The target is the bifunctional oligoribonuclease and PAP phosphatase NrnA from Mycoplasmatota, possibly one domain of it: MKQKFTQFWQYILENEYITLLTHKNPDGDTIGSSIALREIILLNSKKTKQVEISGGDCPRNLEFLFPNKLDLVDKDFFDKSLKIVVDTCNKKRVFDQRVEPIHSLKFDHHPEEDQFMFGIGGDYWPATGQLLAEMVIELNLKVNQLALQAMTIAILTDTNNFTERNISSKTFDVMSWIMTKGVDYKKAINSIKLNNEEKQIIHNTISTIKTEGIVSYIISEKIISNDIVRPLVNQFLNISNSEVNLAVLKDKRGLYRCSIRSTSSFDVNEIAKIFGGGGHHNSSGFILNSIEEVKNVLEIINAKK

The starting design is a 75-residue minibinder: SLNQDDYDDPEDFFDALDEEEENDDDDDDDGGTAAERRERFAARRERNQQRARELLALLRAGAMTEEEVFRALLQ

Structure prediction before any mutation:
């Protein structure tokens, strides 16, 4: 691993101009890792003169990380810079579609998909922010407060506060190191909080929770914006005690986007495929045309056992 | 074309659907235009939900067992 970190860093040290590329619908990991990496590059590379982040559609609660806004970098800068794709391995998911993976680096925690010039990747790390922190520690790189805060945001958001992904003792070693370097942890957490309107929508939707047999479910009455879908689902999963958990969230077309999860060997992918969706064994999704279909979903889940 | 199995979380897939809908003039057309893909997804969704309604009606009437219904739904 140290050899891969050293080789990745050598690409950075050889370049005056770098563009970091976020994924579409960016989250705290792609944004936090990009900001932290920018700061670390500028602190530790004598040759690198400018690092820009290219993306868009930054969530409201992460906008404070950008002095203006997250937007595409201009073409002249893009063309002359080394490109580094952060927190995705699939060109389709990169916001800036000018990217050519074969001419770009990858810095990511997902399984390999597209071919890159060089990169670090794989599902060994629960967040790209942890991958970055491990590289910083291994190479003894300088950090500042913004890099520490951004790495903290990246790790917390992608692990849902250390409750999901393949976290390990290494995750907590990294967090201990970040704390020892003097991060303002409370400021980092407080800066990404949802506003009161967003919290009220989550509260109202979670208050609909019901349990039928092995499944607990929630149903939204209002359209749920993309900015709060993941916080809402995560909050529901944190409070539910059921083997199967179903979130039924109304979308902008009046259809119902269903997230279905399992904490056991129950295969929610089979349920999702019955309704034309898909996913993984423990985490899948599908769309319903009307709320009246929910009773049929519940009956099928309980009959499968 | 979009495949829900390629996404770690269903929310990531739903985000990809929203983006494709907003940019349907940018289509890579292995599966046709974004509008044509949406129509195909909607049609498949209705067929699947209708089939589920029909098989569950047979289960409620005692004409099929739970195992028979579930096996038929997974075809």
């Amino acid at each position: 691993m140290k050899q891969k970190f050293t080789q990745f860093w050598q690409y950075i040290l050889e370049n005056e101009y770098i563009t970091l590329l976020t994924h579409k619908n960016p989250d705290g990991d792609t944004i936090g890792s990009s900001i932290a990496l920018r700061e670390i590059i500028l602190l530790n590379s004598k040759k690198t003169k400018q690092v820009e982040i290219s993306g868009g559609d930054c969530p409201r609660n992460l906008e404070f990380l950008f002095p203006n806004k997250l937007d595409l970098v201009d073409k002249d800068f893009f063309d002359k810079s080394l490109k580094i794709v952060v927190d995705t391995c699939n060109k389709k998911r990169v916001f800036d579609q000018r990217v050519e993976p074969i001419h770009s680096l990858k810095f990511d925690h997902h399984p390999e998909e597209d071919q890159f010039m060089f990169g670090i990747g794989g599902d060994y790390w629960p967040a790209t922010g942890q991958l970055l922190a491990e590289m910083v520690i291994e190479l003894n790189l300088k950090v500042n407060q913004l890099a520490l805060q951004a790495m903290t945001i990246a790790i917390l958001t992608d692990t849902n506060n250390f409750t999901e992904r393949n976290i390990s003792s290494k995750t907590f070693d990294v967090m201990s190191w970040i704390m020892t370097k003097g991060v303002d942890y409370k400021k980092a957490i407080n800066s990404i909080k949802l506003n009161n309107e967003e919290k009220q929508i989550i509260h109202n939707t979670i208050s609909t929770i019901k349990t039928e047999g092995i499944v607990s479910y929630i149903i939204s009455e209002k359209i749920i914006s993309n900015d709060i879908v993941r916080p809402l689902v995560n909050q529901f999963l944190n409070i539910s005690n059921s083997e199967v958990n179903l979130a039924v969230l109304k979308d902008k077309r009046g259809l119902y986007r269903c997230s279905i999860r399992s904490t056991s060997s129950f295969d929610v992918n089979e349920i999702a495929k019955i309704f034309g969706g898909g996913g993984h064994h423990n985490s899948s999704g599908f769309i319903l045309n009307s709320i009246e279909e929910v009773k049929n979903v519940l009956e099928i889940i309980n009959a499968k056992k | 074309s979009l495949n829900q199995d390629d996404y770690d979380d269903p929310e990531d897939f739903f985000d990809a659907l929203d983006e494709e809908e907003e940019n349907d003039d940018d289509d890579d057309d292995d599966g046709g235009t974004a509008a044509e893909r949406r129509e195909r997804f909607a049609a498949r969704r209705e067929r699947n939900q209708q089939r589920a309604r029909e098989l569950l009606a047979l289960l409620r009437a005692g004409a099929m067992t739970e195992e028979e219904v579930f096996r038929a739904l997974l075809q």

The site centres on target strands carrying R257, S259, R261 and S283 to L288, beside a glycine-rich loop, G276 to H280. The binder's acidic opening loop and first helix lie across this surface and reach nearby basic target residues, including R230 and R253. Its second and third helices cover a hydrophobic target patch, I274, F275 and I300, bordered by E293, N296 and E299. The structures here are modelled, so every effect on binding is a prediction rather than a measurement. Each variant is compared with the current lead, initially the starting design.

The first swap, D5N, neutralises a binder loop aspartate that forms a salt bridge with target K273 and a hydrogen bond to the backbone of target G279. This swap is predicted to weaken affinity and is set aside. The asparagine keeps neither contact and only grazes target H110 and P111, while binder Q4 loses its hydrogen bonds to the target backbone. The charge probably helps hold this loop in position.

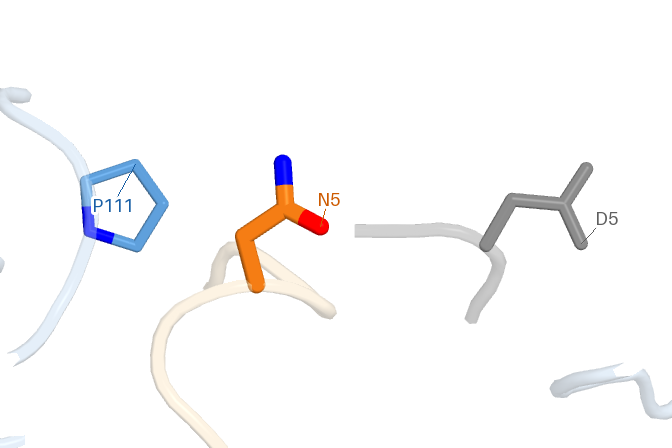
D5N near target P111, with the old binder laid onto the new pose, the old side chain in gray, the new in orange and the target in blue. Only one of the repeated predictions is pictured each time, with dashes for its possible hydrogen bonds; the description keeps to bonds found in a majority of the models.

R45S shortens an arginine in the binder's second helix that rests against target I287 and hydrogen-bonds to target N289. With R45S in place, predicted binding falls, so the arginine stays. Serine scarcely reaches target F275 and I287. It is likely too short to supply both the packing and the polar contact.

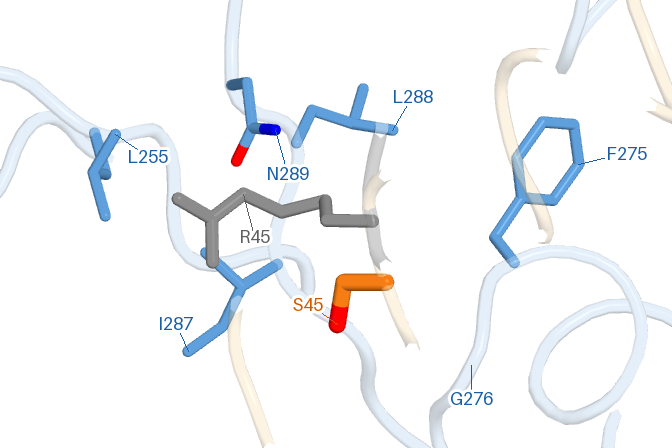
R45S among target F275, I287, L288 and N289.

Farther along that helix, R60Q replaces an arginine that hydrogen-bonds to target N296 and pairs with target E299. When you put R60Q into the binder, modelled affinity drops, and the swap is discarded. Glutamine makes only a hydrogen bond to target E299, which suggests that a neutral amide cannot make up for the lost salt bridge and the bond to target N296.

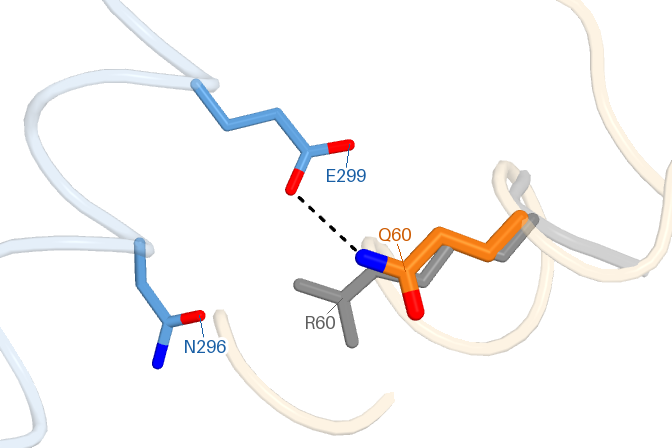
R60Q beside target N296 and E299.

R53G removes a second-helix side chain that forms a salt bridge with target E293. One would expect this variant to bind more weakly than the current lead, which stands. Glycine merely brushes target N296, and binder E46 and Q49 also lose contacts. Both the missing charge and a more flexible helix may contribute.

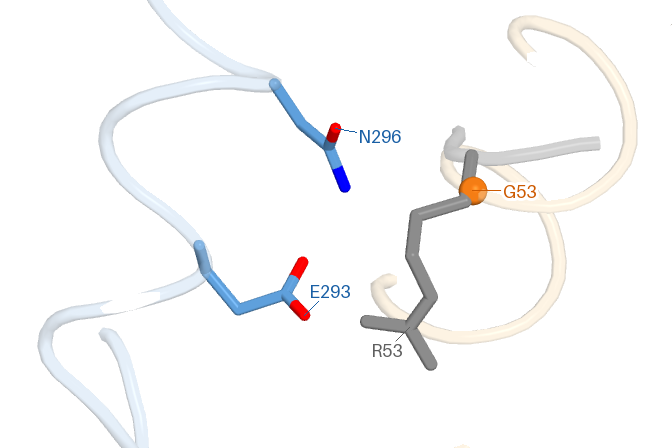
R53G with target E293 and N296.

A52Y puts an aromatic ring where a second-helix alanine sits against target F275. The swap is predicted to weaken affinity greatly and is dropped. The variant cannot be placed reliably on the target, so it offers no new contacts to interpret. Plausibly, a space that suits a methyl group cannot take tyrosine.

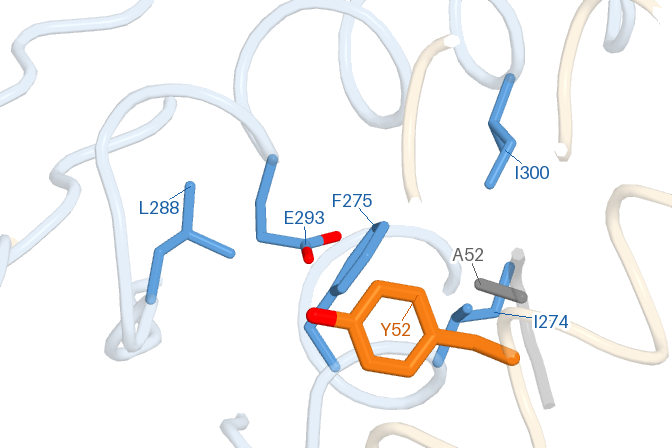
A52Y laid onto the earlier design's pose, with target I274, F275, L288, E293 and I300.

In the binder's opening loop, Q4F replaces a glutamine that lies against target G277, G278 and G285 and hydrogen-bonds to the backbones of the latter two. With Q4F in place, computed binding rises, and this variant becomes the current lead. Phenylalanine gives up the hydrogen bonds but keeps the glycine contacts and adds target F286. Glycines leave their backbone exposed, which probably gives a flat ring a good surface to lie on. Contacts shift elsewhere too: binder D9 now engages target R261 and S283, while binder E22 parts from target K252.

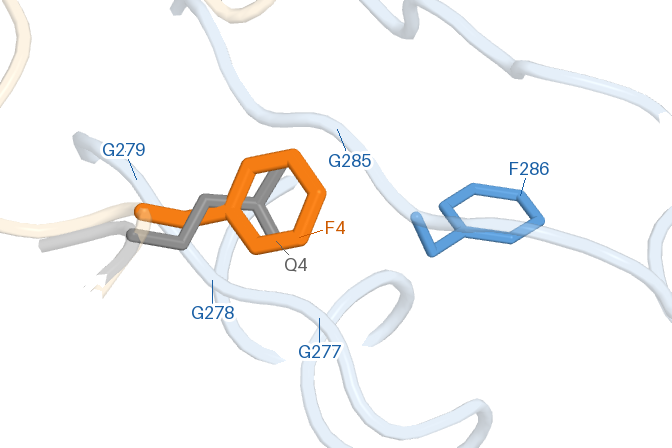
Q4F with target G277, G278, G285 and F286.

P10Q changes a proline in the binder's first helix that nestles against target S259, S284 and G285. When you put P10Q into the binder, predicted affinity falls sharply, so proline is retained. Glutamine gains hydrogen bonds to target S259, R261 and S283, yet binder F4 comes away from target G285 and F286, and binder D5 loses its bond to target G279. The rigid proline may set the path of the preceding loop, a role that extra hydrogen bonds would not replace.

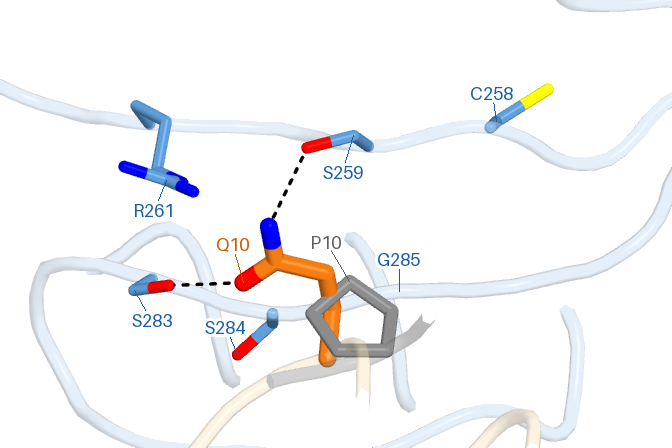
P10Q among target S259, R261, S283, S284 and G285.

A52G removes the binder methyl group that met target F275 in the starting design. This variant is expected to bind far more weakly than the current lead and is not kept. Glycine makes only glancing contact with target I274, and binder N48, Q49 and L74 each lose some hold on the target. Since tyrosine also fares badly here, alanine seems to combine a close fit with support for the helix.

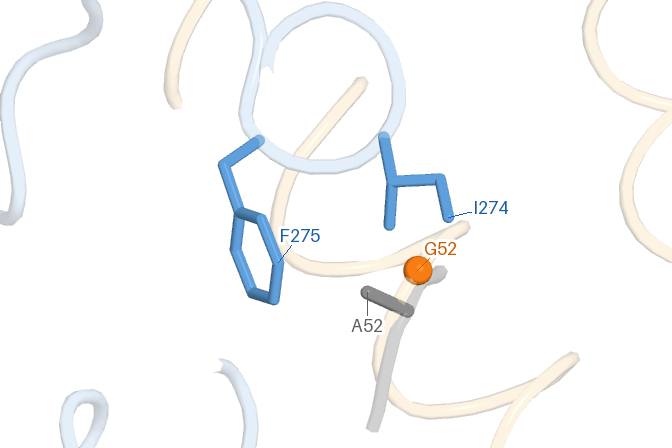
A52G beside target I274 and F275.

One helical turn earlier, N48A trims a binder asparagine that, in the current lead, hydrogen-bonds to the backbone of target K273 and I274 and touches target F275 and G276. The swap is predicted to improve affinity, and it joins Q4F in the current lead. Alanine retains only the packing against target F275, so the contacts alone do not explain the gain. Its stronger preference for a helix may help, as may avoiding the cost of stripping water from an amide.

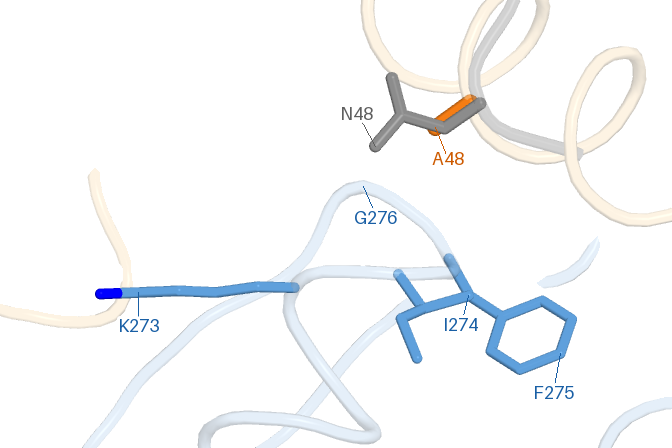
N48A with target K273, I274, F275 and G276.

F14L exchanges a ring in the binder's first helix, lying against target R257, C258 and I287, for a branched side chain. With F14L in place, modelled binding falls steeply, and the current lead is unchanged. Leucine still touches target R257 and I287, but it leaves C258 and meets G285 and F286. Binder F4 loses those same two target residues, along with G277. The ring at position 14 may therefore matter both for its own fit and for letting binder F4 settle nearby.

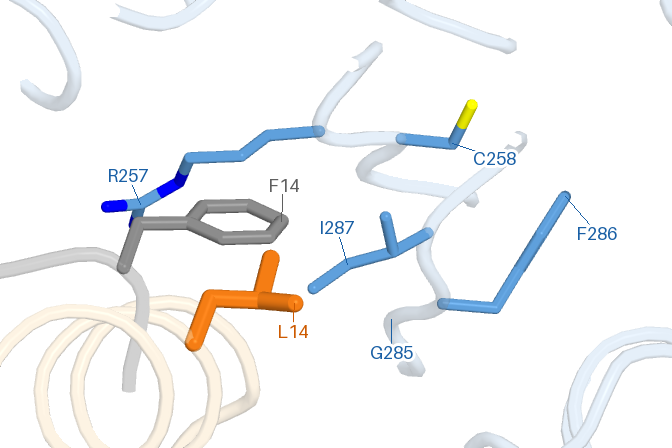
F14L among target R257, C258, G285, F286 and I287.

In the binder's third helix, F70I replaces a phenylalanine that contacts target I300, A303 and K304. When you put F70I into the binder, predicted affinity roughly holds, and the swap is not carried forward. Isoleucine loses target I300 but keeps A303 and K304. Binder L56 and L73 also cover target I300, perhaps making the ring's extra reach unnecessary.

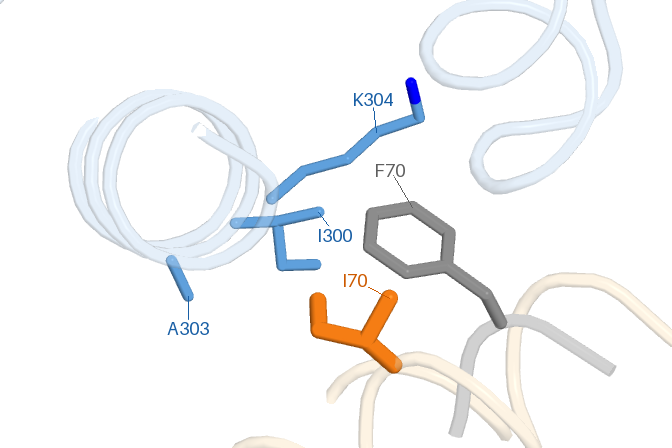
F70I with target I300, A303 and K304.

D18H alters a first-helix aspartate that hydrogen-bonds to target N226 and forms a salt bridge with target R257. One would expect this variant to bind about as tightly as the current lead, which keeps its place. Histidine leans against target N226, and the salt bridge is gone. Binder D15 picks up a hydrogen bond to target N226, which may offset the loss.

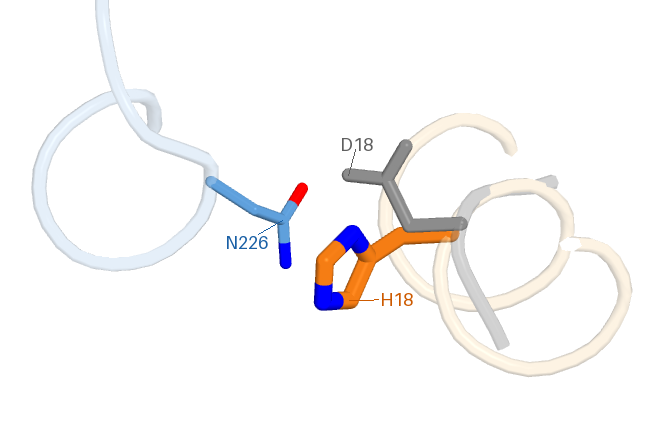
D18H beside target N226, with the old binder laid onto the new pose.

D9N neutralises a binder loop aspartate that pairs with target R261 and hydrogen-bonds to target S283. This swap is predicted to leave affinity about as it is and is not adopted. Asparagine keeps the bond to target S283 without the salt bridge. The charge may be dispensable because binder E11 also pairs with target R261.

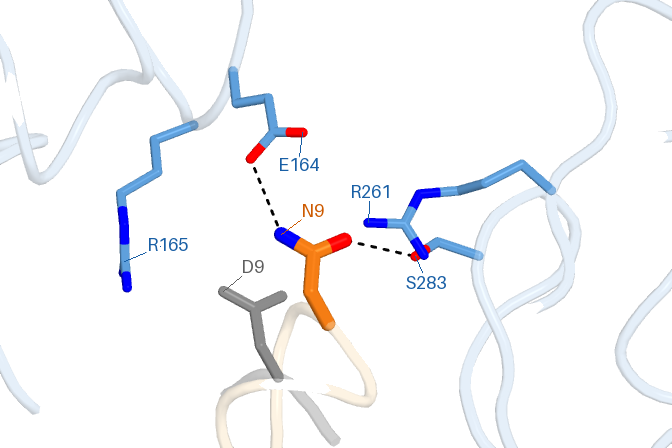
D9N with target E164, R165, R261 and S283.

E21K reverses the charge of a first-helix glutamate that forms a salt bridge with target R253. With E21K in place, computed binding stays about level, and the current lead remains. Lysine loses that pairing and only skims target K24 and Q97. The original salt bridge probably contributes little, as is common for charge pairs exposed to water.

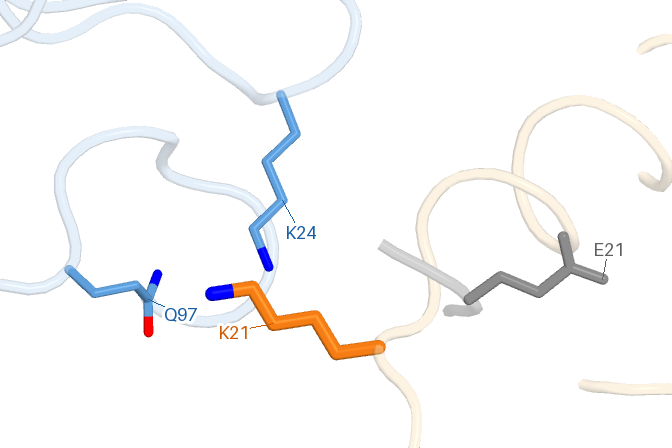
E21K near target K24 and Q97, with the old binder laid onto the new pose.

The best design overall is Q4F/N48A, predicted to bind far better than the starting design, with a confidently modelled interface: SLNFDDYDDPEDFFDALDEEEENDDDDDDDGGTAAERRERFAARRERAQQRARELLALLRAGAMTEEEVFRALLQ

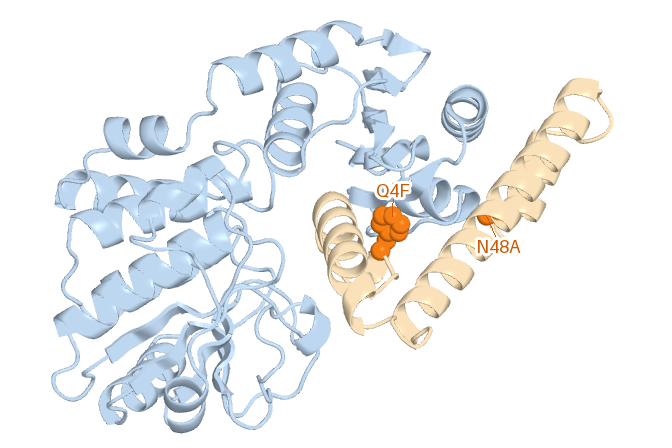
The whole final complex, with the target in pale blue, the binder in pale orange and the Q4F/N48A side chains as orange spheres.

For this target, the predictions favor a binder that fits two neighbouring surfaces closely. Over the target's strands and glycine-rich loop, they favor aromatic rings at binder positions 4 and 14, proline at 10 and aspartate at 5. Near target F275, they favor small, helix-forming alanines at binder positions 48 and 52. They also favor long, basic side chains along the second helix, with binder R45 reaching target I287 and N289, and binder R53 and R60 pairing with target E293 and E299. Binder E11, Q49, L56, L73 and L74 also sit in the modelled interface, though no swap tests them.

Binder position 70 tolerates isoleucine, and the salt bridges at 9, 18 and 21 can each be given up singly with little predicted effect. The changes to avoid are tyrosine or glycine at 52, glutamine at 10, leucine at 14, and neutral replacements at 5, 45, 53 or 60. At binder positions 4, 10 and 48, the predictions favor a nonpolar side chain of suitable shape over an amide that makes more hydrogen bonds.